# A helical minibinder on the strands of a HutD family protein

The surface covered on this HutD family protein is a patch of β-strands and adjoining loops. A phenylalanine and a glutamine offer places to pack, and around them lie several acidic side chains and an arginine. A 63-residue minibinder meets this patch with two helices.

Target sequence: MTLSVLRAADRAAVPWKNGGGVTREIAAWPPGSGFDDFAWRISMAEVREDGPFSSFPGIDRVLTVLEGALRLTVQDAGVFDLSPCSAPLAFDGAALTSAQLTAGPVLDLNVMTRRGAAIARVDRVTSHLDLPPMAAACLVFALADGVEVHSAGEFHQLDRYDGVLSRTVASVEASAEAQAIVVWLTISDTRA

Starting binder sequence: MTKDEAKEIVRDAMNTYLTGLEKVKQALEEAGALTPEAKKAIDELIEAGRKLYRASRKAIDEA

Predicted structure:
Amino acid sequence: MTLSVLRAADRAAVPWKNGGGVTREIAAWPPGSGFDDFAWRISMAEVREDGPFSSFPGIDRVLTVLEGALRLTVQDAGVFDLSPCSAPLAFDGAALTSAQLTAGPVLDLNVMTRRGAAIARVDRVTSHLDLPPMAAACLVFALADGVEVHSAGEFHQLDRYDGVLSRTVASVEASAEAQAIVVWLTISDTRA
Amino acid sequence: MTKDEAKEIVRDAMNTYLTGLEKVKQALEEAGALTPEAKKAIDELIEAGRKLYRASRKAIDEA
Repeated sequence: MTLSVLRAADRAAVPWKNGGGVTREIAAWPPGSGFDDFAWRISMAEVREDGPFSSFPGIDRVLTVLEGALRLTVQDAGVFDLSPCSAPLAFDGAALTSAQLTAGPVLDLNVMTRRGAAIARVDRVTSHLDLPPMAAACLVFALADGVEVHSAGEFHQLDRYDGVLSRTVASVEASAEAQAIVVWLTISDTRA
Repeated sequence: MTKDEAKEIVRDAMNTYLTGLEKVKQALEEAGALTPEAKKAIDELIEAGRKLYRASRKAIDEA
């Protein structure tokens, strides 16, 4: 995959069975993978009610609150008050985890990696960033209109919650008013 | 034309404009012909395009 522009408006909404929220997948690897065999999966979720998170044995998670606020209780790790001002939170997907909404419905970005198959690093970007050449994929995810991505000799203007997934991102133009999240994704070569 | 349609047209036009300028800069660089004057001119046009994009999006939102 050389480059994918992932517009927020194109994402399919999958309501939860219990009616407590909606999930929208942004991307997953390999293509066509499901929950039993993804190496990594990135999604957005709208959480409308307090409650437990599903357990994902063998999965590492990084959670970023985009809108609203919640208190996340993670067994054996602690209690975390999360808002859009908070750093991304890394935690074990197998841990017993629950959320209490402290401000309205919560919108979050969820990055999942299977241990031994992929590693993710998630950073907030608030200014111009040059990226070195990489062997792994990079997702640039806009938190506001006005983020620009330079990749593969092309420029892409992003609206809020749009993304670019590419192995060849050269730079991201972001600012304090138009921030981005960059997810670096490293894959183990022990599989096709 | 809807506001969403106008935004898409402006975005696509701006991406094409900026990409074209980057291609010119890269071609000059690969040929060993990217003078300081040419680089400055291209970089100024890139920045002017960004300013135009921001202004155009604001104008569409406010219409």

In the binder's first helix, R11 pairs with target D159, while N15, L18, T19 and E22 lie along the strand that carries target F155. In its second helix, Y53 rests on target Q157, and R50 and R57 form salt bridges with acidic target residues.

All structures here are models, and every effect on binding is computed from them, not measured. Each step is compared with the working design, the best sequence up to that point.

## Packing against target Q157 and F155

Y53->S, in the second helix, ranks worse than the starting design. The tyrosine lies against target Q157, whereas the serine variant cannot be placed reliably on the target. Serine keeps a hydroxyl but lacks the ring's reach and surface, which probably accounts for the loss. Y53 stays.

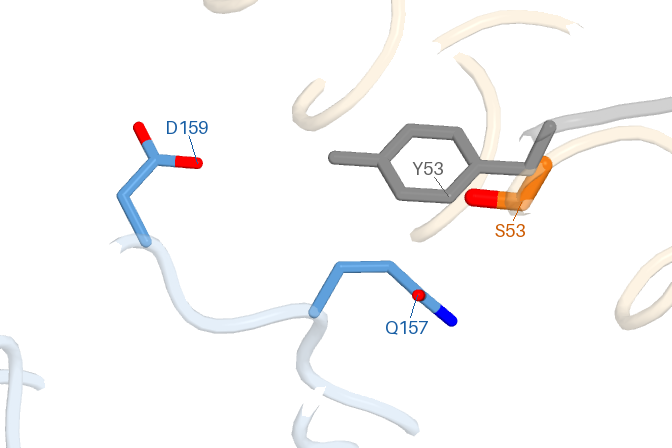
Y53->S near target Q157 and D159, with the old side chain in gray, the new one in orange and target residues in blue. In every panel, a dashed line is a polar contact in that particular model; the text goes by what most predictions agree on, which may be fewer bonds.

With L18->F in the first helix, computed binding goes down sharply. Leucine packs against target F155, and the variant has no dependable docked position. Although two aromatic rings can pair well, a larger, stiffer side chain may not fit the space that leucine fills. The substitution is dropped.

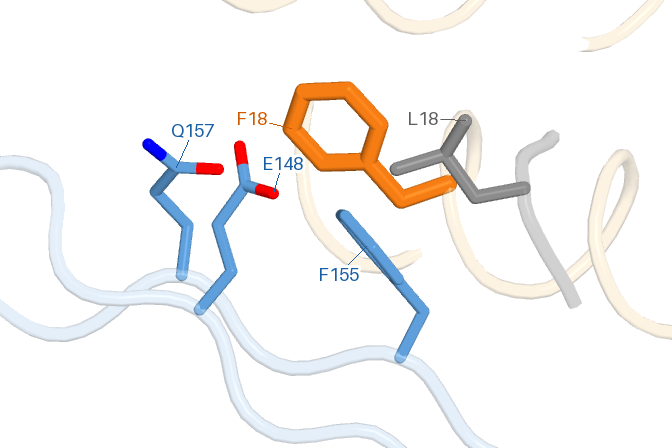
L18->F with target E148, F155 and Q157.

The double substitution K40->A/I46->K, in the second helix, is predicted to improve binding. Binder position 40 makes no lasting target contact as either lysine or alanine. I46 makes none either, but K46 grazes target F155. Lysine can lay its methylene chain or its charged tip against an aromatic ring, and it suits an acidic neighborhood. Because the substitutions arrive together, neither can be given the credit, and both enter the working design.

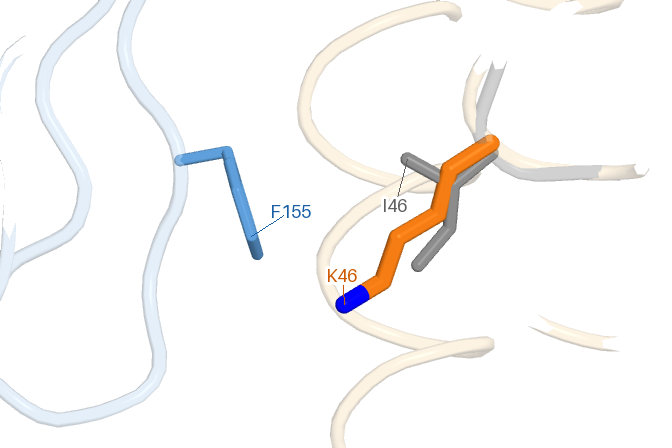
I46->K beside target F155.

## Charged side chains facing target D159 and F155

R11->H, in the first helix, is computed to be strongly unfavorable. Arginine packs against target R7 and Q157 and forms a salt bridge with target D159, despite the like charge of R7 nearby. With histidine, the binder's placement becomes uncertain. Shorter and mostly neutral, histidine presumably supplies neither the reach nor the charge for that bridge, and R11 is retained.

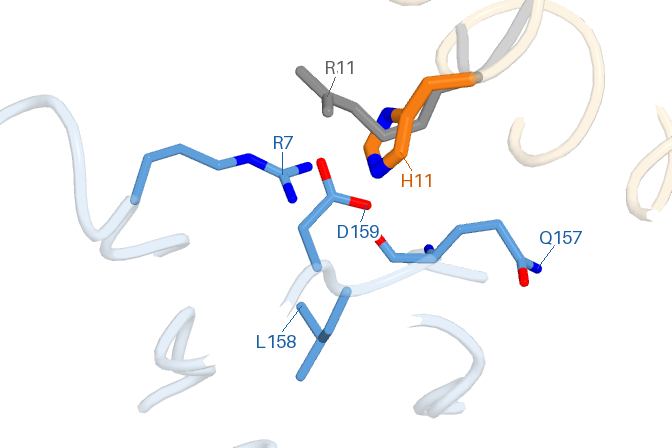
R11->H, with the variant laid onto the earlier design's pose, near target R7, Q157, L158 and D159.

The modelled interface deteriorates greatly with K46->D. Lysine only brushes target F155, yet the aspartate variant yields no trustworthy arrangement of the complex. So light a contact hardly explains the size of the change, and a likelier cause is the negative charge brought toward an already acidic surface. The working design keeps K46.

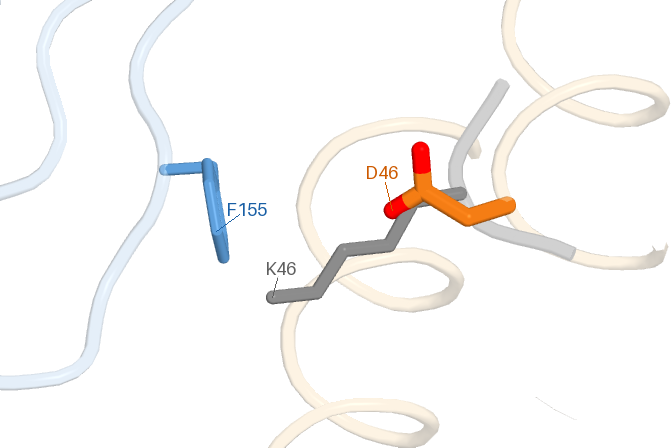
K46->D beside target F155.

## The first helix along the target strand

Computed binding goes up with N15->G. Asparagine packs against target F155 and H156 and donates or accepts a hydrogen bond at the backbone of target Q157, while glycine only skims F155 and Q157. Elsewhere, binder D12 gains a salt bridge with target R7. Glycine usually costs helix stability, but here removing the side chain may let the helix settle more favorably against the strand. G15 is carried forward.

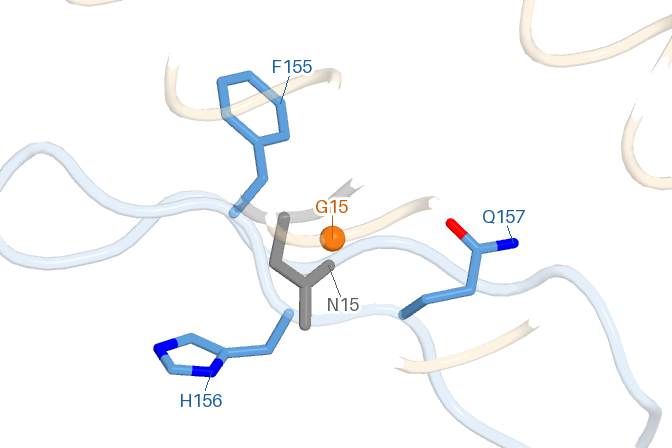
N15->G with target F155, H156 and Q157.

E22->D, farther along the same helix, is predicted to impair binding. Glutamate lies against target H150 and F155. Aspartate keeps the F155 contact and hydrogen-bonds to H150 instead of packing on it. The charge is unchanged, which suggests that glutamate's extra methylene is worth more than the new bond. E22 remains.

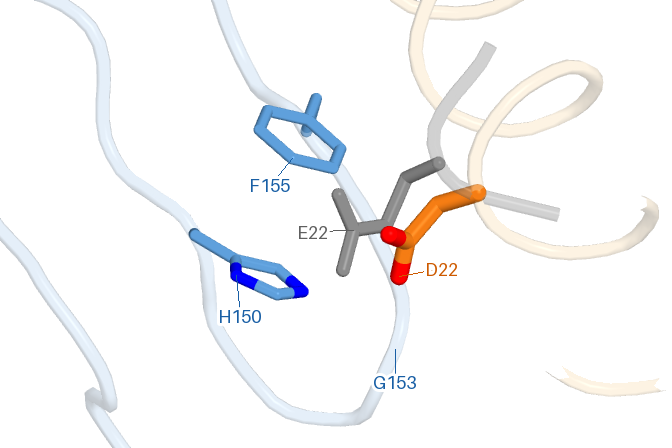
E22->D with target H150, G153 and F155.

## Salt bridges to target R7 and E148

D12->Q, in the first helix, ranks far worse. Aspartate pairs with target R7, whereas neutral glutamine finds no steady partner. Other contacts shift too: binder R50 packs against target E173, binder Y53 hydrogen-bonds to target D159, and binder D61 comes near the like-charged target D145. Both the lost bridge and this new repulsion may contribute, and D12 is kept.

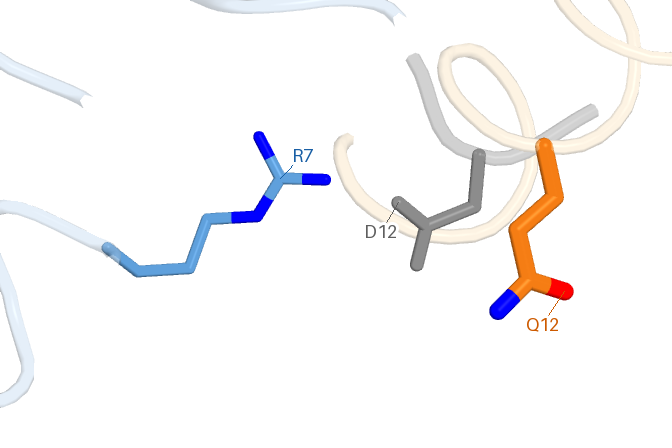
D12->Q beside target R7.

In the second helix, R50->K is computed to be unfavorable. Arginine both packs against target E148 and forms a salt bridge with it, while lysine preserves only the bridge. The broad, flat guanidinium group seems to offer something beyond its charge, and the working design retains it.

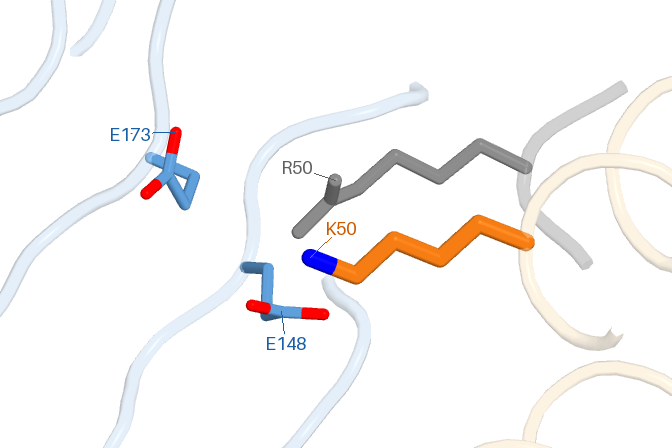
R50->K with target E148 and E173.

## The second helix over target G146 and Q157

With Y53->W, the modelled interface deteriorates markedly. In the working design, tyrosine now rests on both target G146 and Q157, but tryptophan holds only G146. Its bulkier double ring may be unable to lie in a way that also covers Q157. The substitution is not kept.

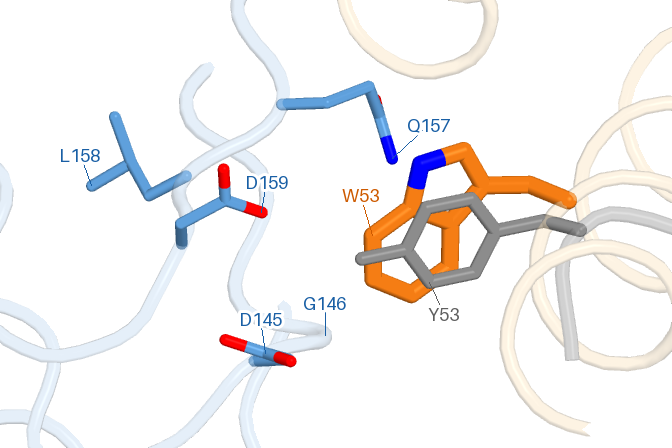
Y53->W among target D145, G146, Q157, L158 and D159.

At the same position, Y53->M ranks worse than the working design. Methionine keeps the contact with target Q157 and gives up target G146. Taken with serine and tryptophan, this suggests that the site prefers the particular size and shape of tyrosine, which stays in place.

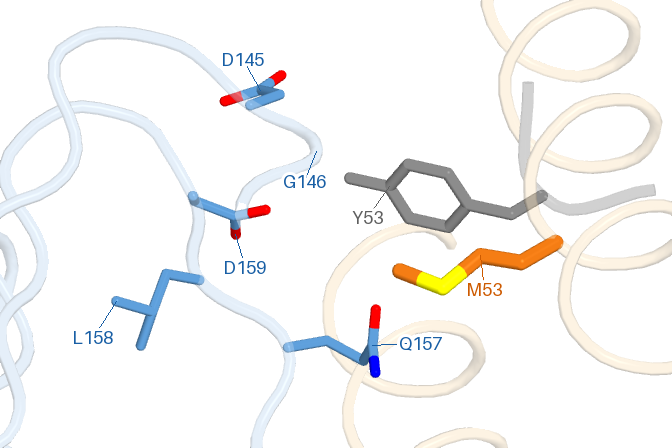
Y53->M among target D145, G146, Q157, L158 and D159.

## The first helix facing target R7, F155 and Q157

D12->I sends computed binding far down. The salt bridge to target R7 disappears, and isoleucine makes no persistent contact in its place. A polar and a hydrophobic replacement have now fared alike, which points to the negative charge as the useful feature. D12 is again retained.

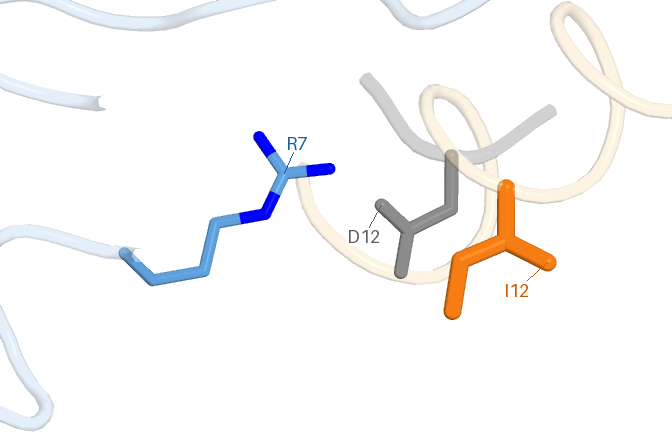
D12->I beside target R7.

L18->H is predicted to impair binding severely. Leucine at this stage packs against target E148 and F155, and the histidine variant cannot be docked with any certainty. As with phenylalanine, a flat ring appears to be a poor substitute for the branched aliphatic chain, and burying histidine's polar nitrogens may add a cost. L18 stays.

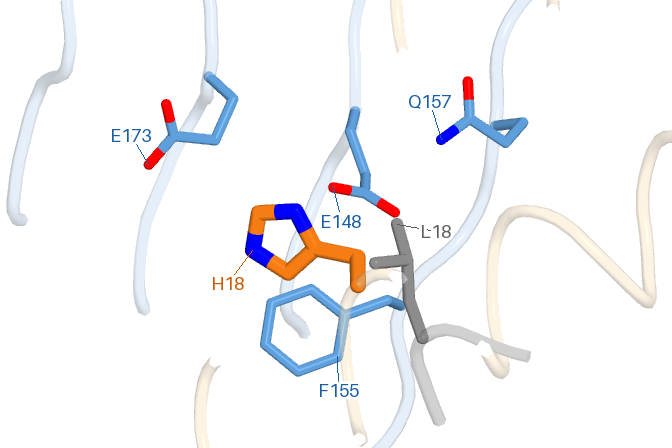
L18->H with target E148, F155, Q157 and E173.

G15->I is computed to be highly unfavorable. Where glycine lightly touches target F155 and Q157, isoleucine packs against Q157, but its neighbors lose their hold. Binder D12 no longer pairs with target R7, binder M14 leaves target Q157, and binder T19 stops packing on target E154. On the second helix, R50 gains packing and a salt bridge with target E173, and Y53 gains a hydrogen bond to target D159. The pattern suggests that a bulky, β-branched side chain pushes the first helix out of position, consistent with glycine also outranking asparagine. G15 is kept.

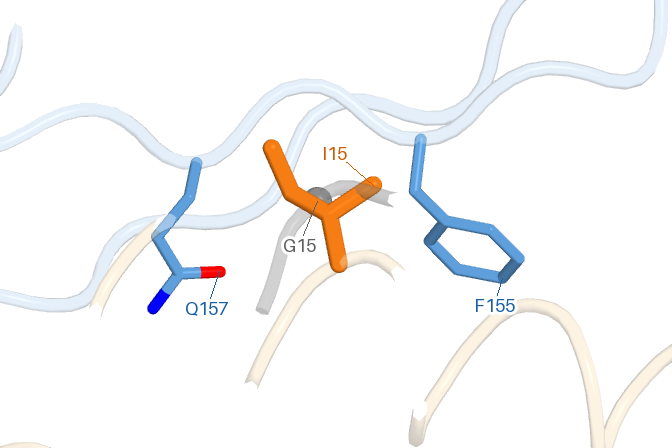
G15->I with target F155 and Q157.

With M14->A at the adjacent position, the modelled interface improves. Methionine packs against target Q157, which alanine only just reaches, so the contacts alone do not explain the gain. Alanine favors helices and may relieve crowding near the strand. It joins the working design.

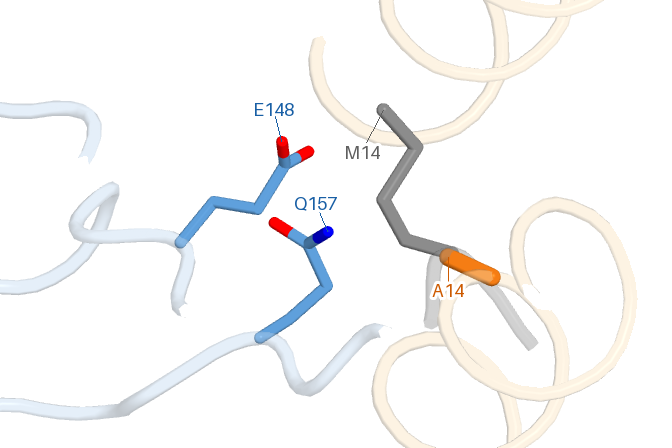
M14->A with target E148 and Q157.

## The whole interface

The best design overall carries M14->A/N15->G/K40->A/I46->K. It ranks far better than the starting binder, and its interface is predicted with confidence.

Final binder sequence: MTKDEAKEIVRDAAGTYLTGLEKVKQALEEAGALTPEAKAAIDELKEAGRKLYRASRKAIDEA

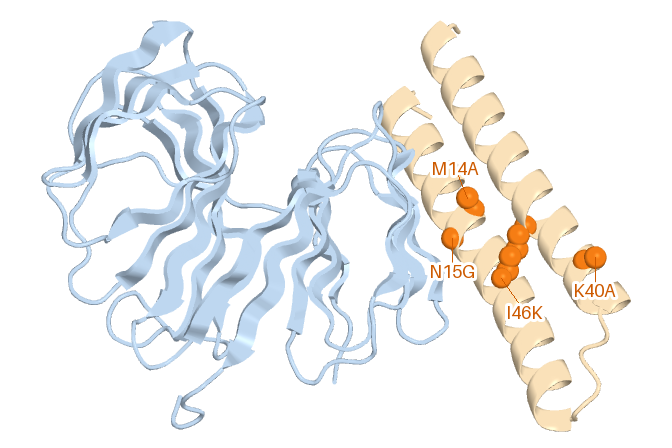
The final complex, with the target in pale blue, the binder in pale orange and side chains that differ from the start as orange spheres.

The predictions favor a binder that covers target F155 and Q157 with closely fitted side chains. On the binder, that means leucine at 18, the full length of glutamate at 22 and tyrosine at 53. Binder K46 also packs against target F155, and binder T19, which no step varies, hydrogen-bonds to that residue's backbone. Small residues are preferred at binder positions 14 and 15, even at the price of direct contacts.

Around this center, the models favor complementary charges: binder R11 with target D159, binder D12 with target R7, and binder R50 with target E148. Binder R57, also untested, bridges target D145 and D159. The changes to avoid in the binder are bulk at 15, rings at 18, an acid at 46, loss of charge at 11 or 12, and even the conservative exchanges at 22, 50 and 53 that give up packing.